# A minibinder for a methyl-accepting chemotaxis protein from Geomicrobium sp. JCM 19055

Target sequence: MRRLSEQSNENAQIIVKIISQIQTETGKLNERITKAQKDSTSGLSQSEQTKQRFESIALKAEEVHERLLQSLHHSNTIHMETEKALENVESMTSVTEQYRQTINESAVVSEKERNDRLVMNQSIHDLKQLILNLHDDLGELRAQEL

Starting binder: RRRREEEERRRRKEEKRLRLLERILRKLTEAVEALQNILKLAARTGFDDPEFVESVVEAIGKLKKAIREAKEELREIKKKR

Here is the predicted structure of the unmutated complex.
Amino acid sequence: MRRLSEQSNENAQIIVKIISQIQTETGKLNERITKAQKDSTSGLSQSEQTKQRFESIALKAEEVHERLLQSLHHSNTIHMETEKALENVESMTSVTEQYRQTINESAVVSEKERNDRLVMNQSIHDLKQLILNLHDDLGELRAQEL
Amino acid sequence: RRRREEEERRRRKEEKRLRLLERILRKLTEAVEALQNILKLAARTGFDDPEFVESVVEAIGKLKKAIREAKEELREIKKKR
Repeated sequence: MRRLSEQSNENAQIIVKIISQIQTETGKLNERITKAQKDSTSGLSQSEQTKQRFESIALKAEEVHERLLQSLHHSNTIHMETEKALENVESMTSVTEQYRQTINESAVVSEKERNDRLVMNQSIHDLKQLILNLHDDLGELRAQEL
Repeated sequence: RRRREEEERRRRKEEKRLRLLERILRKLTEAVEALQNILKLAARTGFDDPEFVESVVEAIGKLKKAIREAKEELREIKKKR
């Protein structure tokens, strides 16, 4: 009876130790499962954030494209209207040159009228040069459209 | 570091475009003033050729439209800054 009772007690202590080890190993397994679940959730969240960043980039690219088209339109309009103005200035030159030839043939033109015509023609010439310089700047502006 | 160099290059390009457009606006304005002075000179001297006066008035109109477009583009560039 005493020997059998001691052996049964020793077996019970072995079983408790085995149960304790199972509980420890189960705890480690639960920690590994929890970490794996956290890593998976973090990966899905990161993937969604990346998708949203790409969608934002696509929208901004469309906005940049529309801004570039608008800028090109403005630059083209400035260029075209300046060219039309130059055509008008060339017409002004033609008219004043034709009138100058008529005045040069007249014997009755006063010194004041001659001086007024010289000032007019010089003013038109200076304007034409200013517009041609403007054309150079507009060419540079269009080259920067990229 | 590379990103910072690209942003500086972009900023310099935008600044150059801004200065060029401001110079263009200045010259457009000067051209309108010159045309207005030519029109005043024509009136004072009795030079009233209809084709000449029409050409002056049309040139002023064209350049004023160009000025409006240049001001609008300047406004858009400054909004970006």

All structures and binding effects here were predicted by computation, and none was measured in an experiment.

## Helix 2 near the target's E81 and A85

The first mutant carried K62->N in the binder's helix 2, where the lysine lay against the target's E81, K84 and A85. Predicted affinity hardly moved, so the starting design remained the template, the best design so far and the basis for the next mutant. The asparagine kept those neighbours and hydrogen-bonded to the target's E81 and N88. The binder's K65 lost its salt bridge to E81, however, so gains and losses may have cancelled.

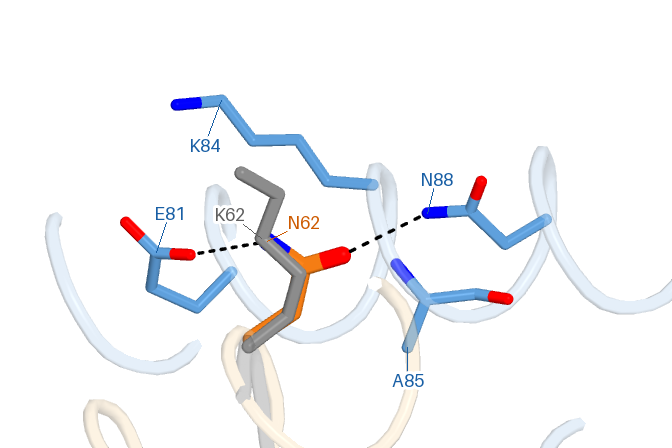
The K62->N mutation with the target's E81, K84, A85 and N88, showing the old side chain in gray, the new one in orange and target residues in blue. In every panel, a dashed line is a polar contact in that particular model; only those that persist from model to model count as bonds in the text.

One position along, L63->I replaced a leucine that rested on the target's A85. By the model, this mutant was far less likely to bind. It could not be placed reliably on the target, leaving no contacts to interpret. Isoleucine branches close to the backbone and may have fitted poorly where leucine's shape was accommodated.

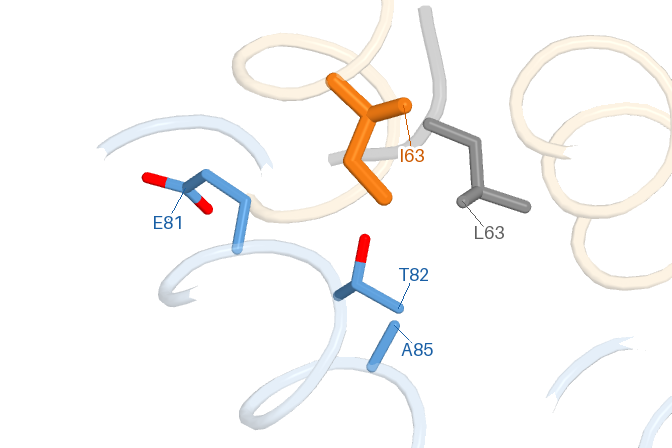
Binder L63->I beside the target's E81, T82 and A85.

## Helix 1 near the target's C-terminus

R17->V removed a helix 1 arginine that hydrogen-bonded to the target's S71, lay along L141 and formed a salt bridge with E145. Predicted affinity fell. Valine reached only the target's Q144, probably because a short, nonpolar side chain could neither span the gap nor pair with the polar groups across it.

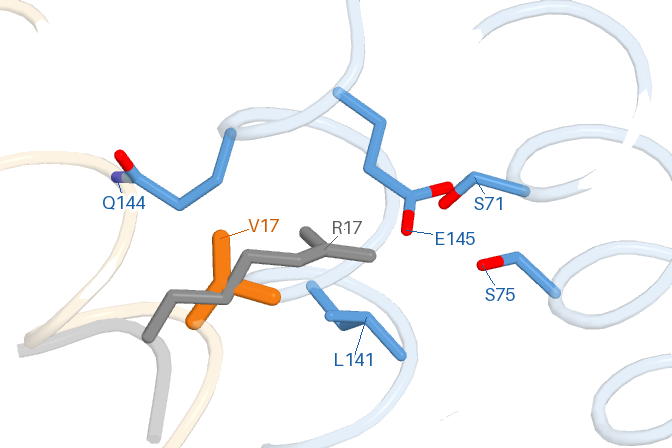
Binder R17->V with the target's S71, S75, L141, Q144 and E145.

R17->A exchanged the same arginine, with its links to the target's S71, L141 and E145, for alanine. The modelled interface deteriorated sharply. Alanine only grazed the target's L141 and Q144, and the distant binder residues I38, F47 and F52 also lost contacts. Together, the two substitutions suggested that reach mattered here, with valine preserving a little packing that alanine could not.

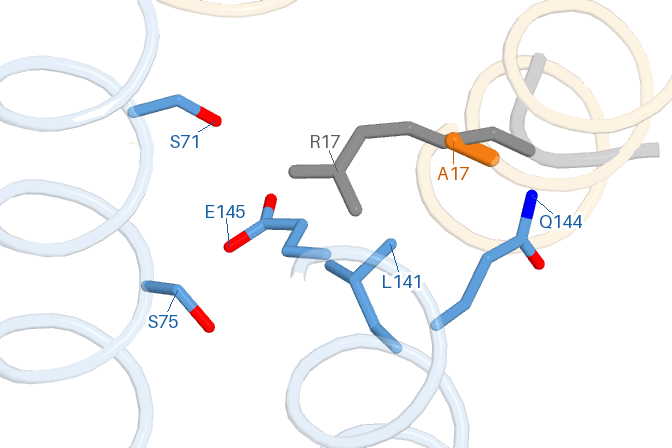
Binder R17->A with the target's S71, S75, L141, Q144 and E145.

## Along the target's H74 to N88 stretch and at D116

In helix 2, E69->N altered a glutamate that hydrogen-bonded to the target's H74 and leaned on T77 and I78. The mutant was predicted to bind more weakly. Asparagine still touched those residues but made no hydrogen bond to the histidine, which bonded to the binder's E73 instead. Glutamate's extra length and negative charge probably made it the better partner from this position.

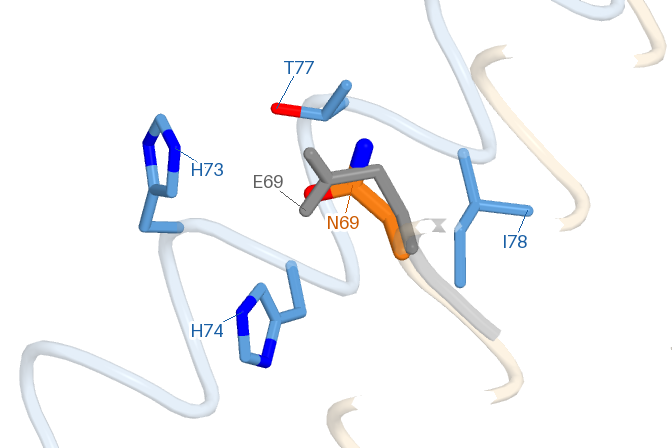
Binder E69->N near the target's H73, H74, T77 and I78.

T45->N changed the end of helix 1, where threonine sat against the target's D116. This mutation was predicted to be harmful. Asparagine added a hydrogen bond to D116, and the binder's R44 gained a salt bridge with it, while the binder's I38 lost touch with the target's L127. The contacts did not clearly explain the result, although bonds at an exposed edge often gain little because they compete with water.

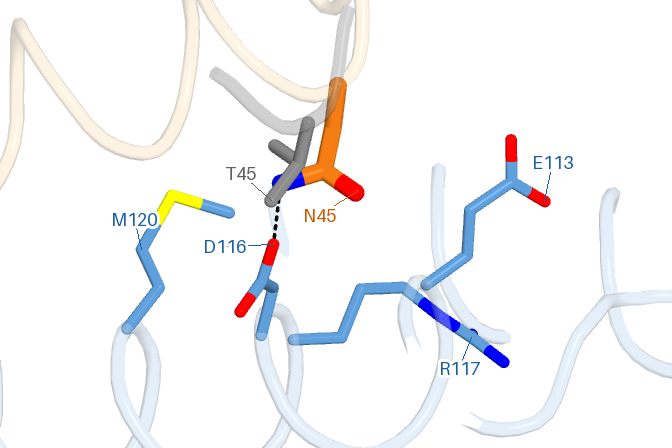
Binder T45->N among the target's E113, D116, R117 and M120.

A59->G took the methyl group from a helix 2 alanine nestled against the target's A85 and N88. Predicted affinity fell steeply. Glycine made no consistent contact with the target, and the binder's F47 and F52 both came away from the target's T96. The loss of a snug contact, together with glycine's tendency to loosen a helix, probably unsettled the wider interface.

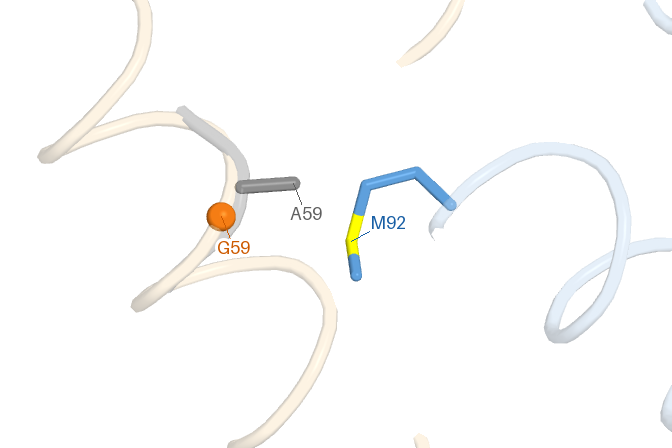
Binder A59->G with the target's M92, the old binder overlaid on the new pose.

Toward the end of helix 2, E73->Y replaced a glutamate that touched the target's S71 and H74 and hydrogen-bonded to S71. The modelled interface improved, and this mutant became the template. Tyrosine stayed against S71 and H74 while extending to the target's L141 and E145, forming a hydrogen bond with the latter. Its ring appeared to bridge two target helices, which evidently outweighed the binder's R17 losing its bonds to S71 and E145 in this model.

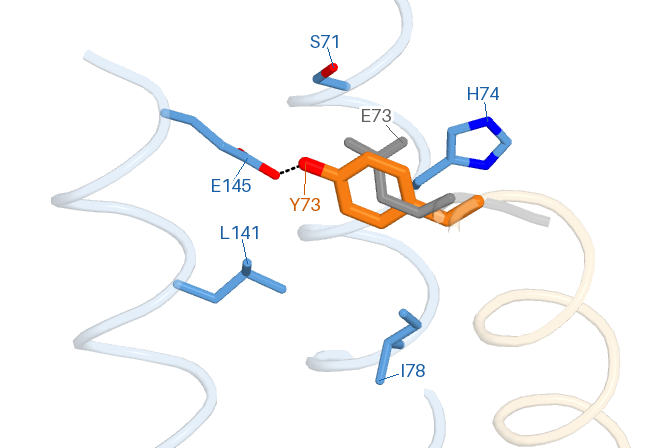
Binder E73->Y with the target's S71, H74, I78, L141 and E145.

## The nonpolar face and its rim

On the template now carrying Y73, L28->N changed a helix 1 leucine in contact with the target's L134. The model rated this mutant less likely to bind. Asparagine merely brushed the target's T82 and L134. A shorter, polar side chain was probably a poor substitute beside a leucine, giving up hydrophobic packing without finding a hydrogen-bond partner on the target.

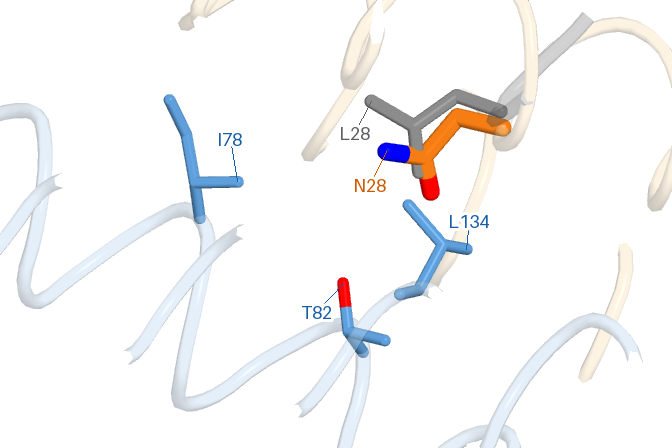
Binder L28->N near the target's I78, T82 and L134.

A70->Q lengthened a helix 2 alanine that sat against the target's I78. The result was predicted to bind much more weakly. Glutamine lost I78 and instead hydrogen-bonded to the target's H74, while the binder's E69 lost its hold on that histidine. The larger side chain seemed to have no room at I78, and its new bond came at the expense of an existing one.

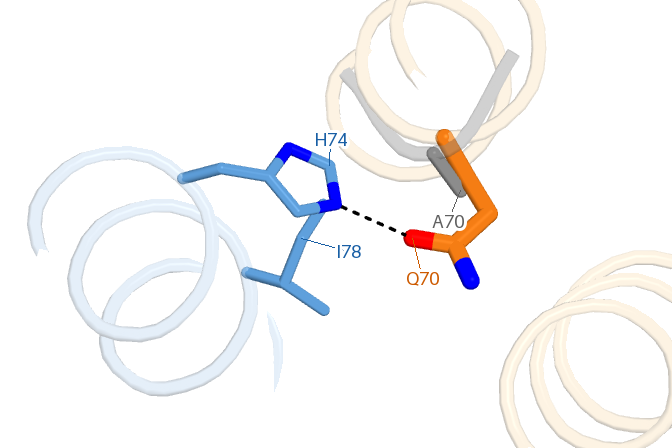
Binder A70->Q beside the target's H74 and I78.

With A31->Y, an aromatic ring replaced a helix 1 alanine that made only faint contact with the target's L127, L130 and I131. This was predicted to be very harmful. The model found no dependable arrangement of the complex, so the cause remained uncertain. The space around the alanine was most likely too small for tyrosine, however light the original contacts looked.

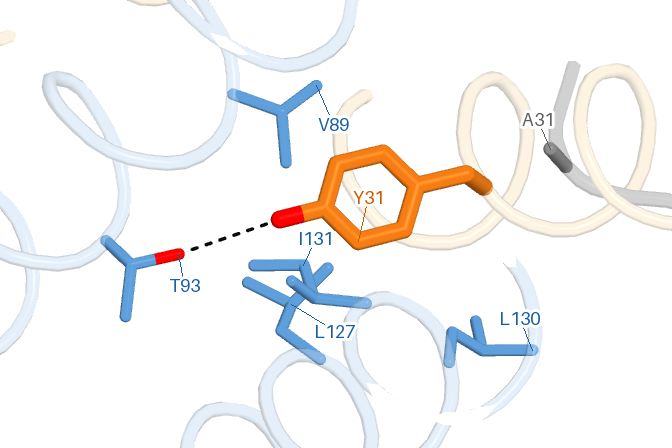
Binder A31->Y with the target's V89, T93, L127, L130 and I131.

E72->D shortened a helix 2 glutamate that lay beside the target's H74. Predicted affinity was essentially unchanged, and the template was kept. Aspartate retained the negative charge but scarcely reached the histidine, suggesting that close contact from this rim position contributed little.

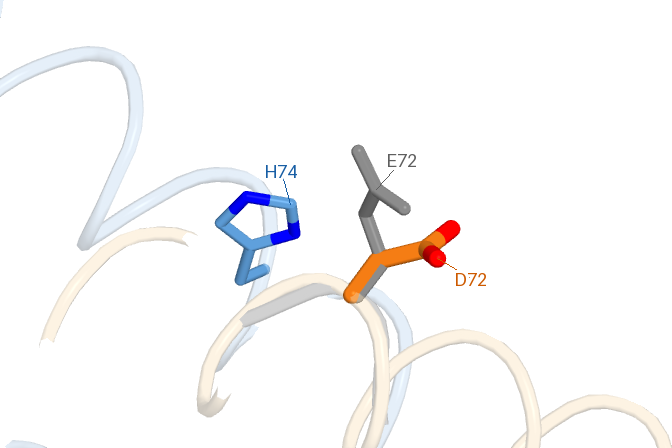
Binder E72->D next to the target's H74.

L35->Y enlarged a helix 1 leucine that fitted against the target's M92 and L127. By the model, binding became much less likely. Tyrosine kept both contacts, reached the target's I131, and hydrogen-bonded to N88 and the backbone of A85. Meanwhile the binder's D49 and E51 lost the target's V95, and the binder's F52 lost I124. The ring may have wedged the surfaces apart, costing more nearby than it gained locally.

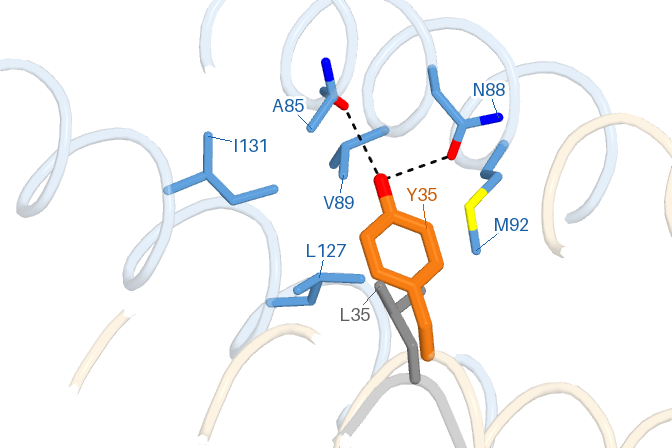
Binder L35->Y among the target's A85, N88, V89, M92, L127 and I131.

Early in helix 2, F52->M replaced a phenylalanine seated among the target's M92, V95, T96, M120 and I124. Predicted affinity dropped by a large margin. Methionine only skimmed M92, V95 and T96 and did not reach the other two residues. Although also hydrophobic, its slim, flexible chain probably could not fill the space that the broad, rigid ring had occupied.

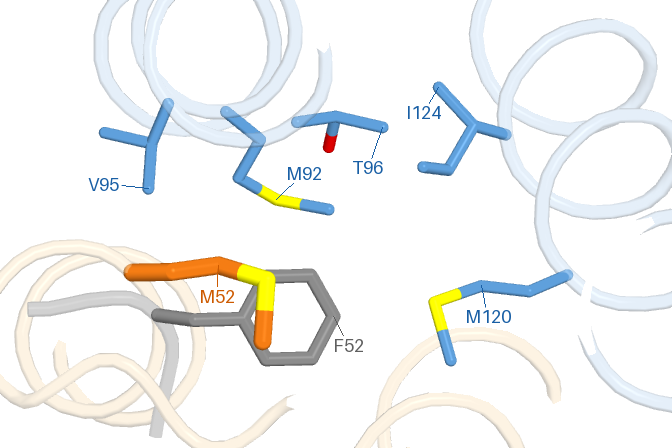
Binder F52->M with the target's M92, V95, T96, M120 and I124.

## Helix 2 facing the target's K84 and N88

K62->S changed the lysine that, in the Y73 template, touched the target's K84 and A85 and held its positive charge close to that of K84. This mutant was predicted to bind more tightly and became the new template. Serine hydrogen-bonded to the target's E81 and stayed against A85, though the binder's K65 lost its salt bridge to E81.

Relief of charge repulsion probably helped, but asparagine had also removed the charge and bonded to E81 with no predicted gain. Serine's smaller size, which kept it clear of K84, or the different template may have accounted for the contrast.

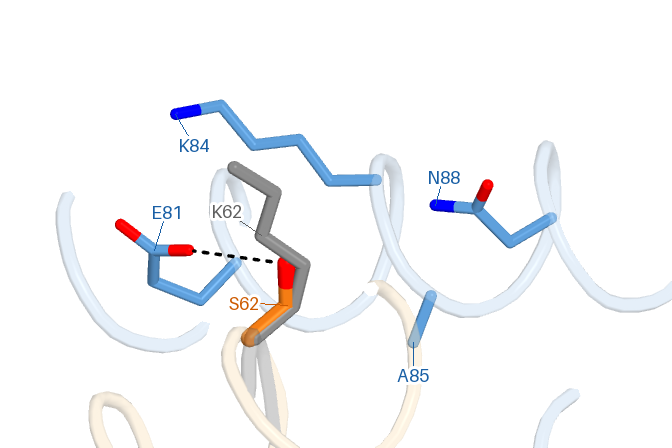
Binder K62->S with the target's E81, K84, A85 and N88.

E58->K reversed the charge of a helix 2 glutamate that had only marginal contact with the target's N88. The mutation was predicted to be harmless but brought no clear gain, and it was not carried forward. Lysine settled against N88 without forming a hydrogen bond or salt bridge, consistent with an exposed position that tolerated either charge.

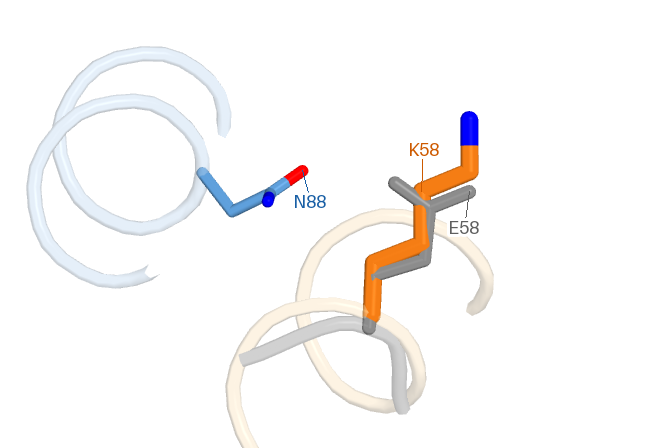
Binder E58->K beside the target's N88.

## The resulting complex

The best design combined E73->Y and K62->S. Its predicted binding was far better than that of the starting design, and its interface was modelled with confidence.

Final binder: RRRREEEERRRRKEEKRLRLLERILRKLTEAVEALQNILKLAARTGFDDPEFVESVVEAIGSLKKAIREAKEYLREIKKKR

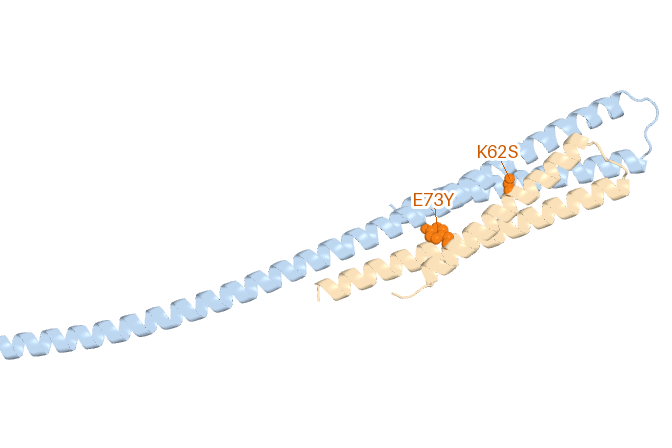
The whole final complex, with the target in pale blue, the binder in pale orange and the side chains that differ from the start as orange spheres.

## What the target wants from a binder

The predictions favored a closely fitted hydrophobic core. The binder needed the aromatic F52 in the target's patch around M92, V95, T96 and I124, and leucines at 35, 28 and 63, against the target's M92 and L127, L134, and A85 respectively. Binder I24, I38, L41 and F47 extended this surface but were not varied. Alanine was preferred to the single alternative tried at each of binder positions 31, 59 and 70.

Around the core, the model favored side chains with the right reach: a long arginine at 17 toward the target's S71 and L141, glutamate at 69 for the target's H74, and tyrosine at 73 spanning to the target's L141 and E145. A small, uncharged serine suited position 62, between the target's E81 and A85, and threonine was preferred to asparagine at 45. Binder positions 58 and 72 tolerated the changes tried.

The predictions argued against bulk at tight sites, polar or differently shaped replacements for core residues, glycine in mid-helix, and probably a positive charge next to the target's K84. An added hydrogen bond was not enough by itself, since those from binder positions 35, 45 and 70 all came with weaker predicted binding and the loss of contacts elsewhere.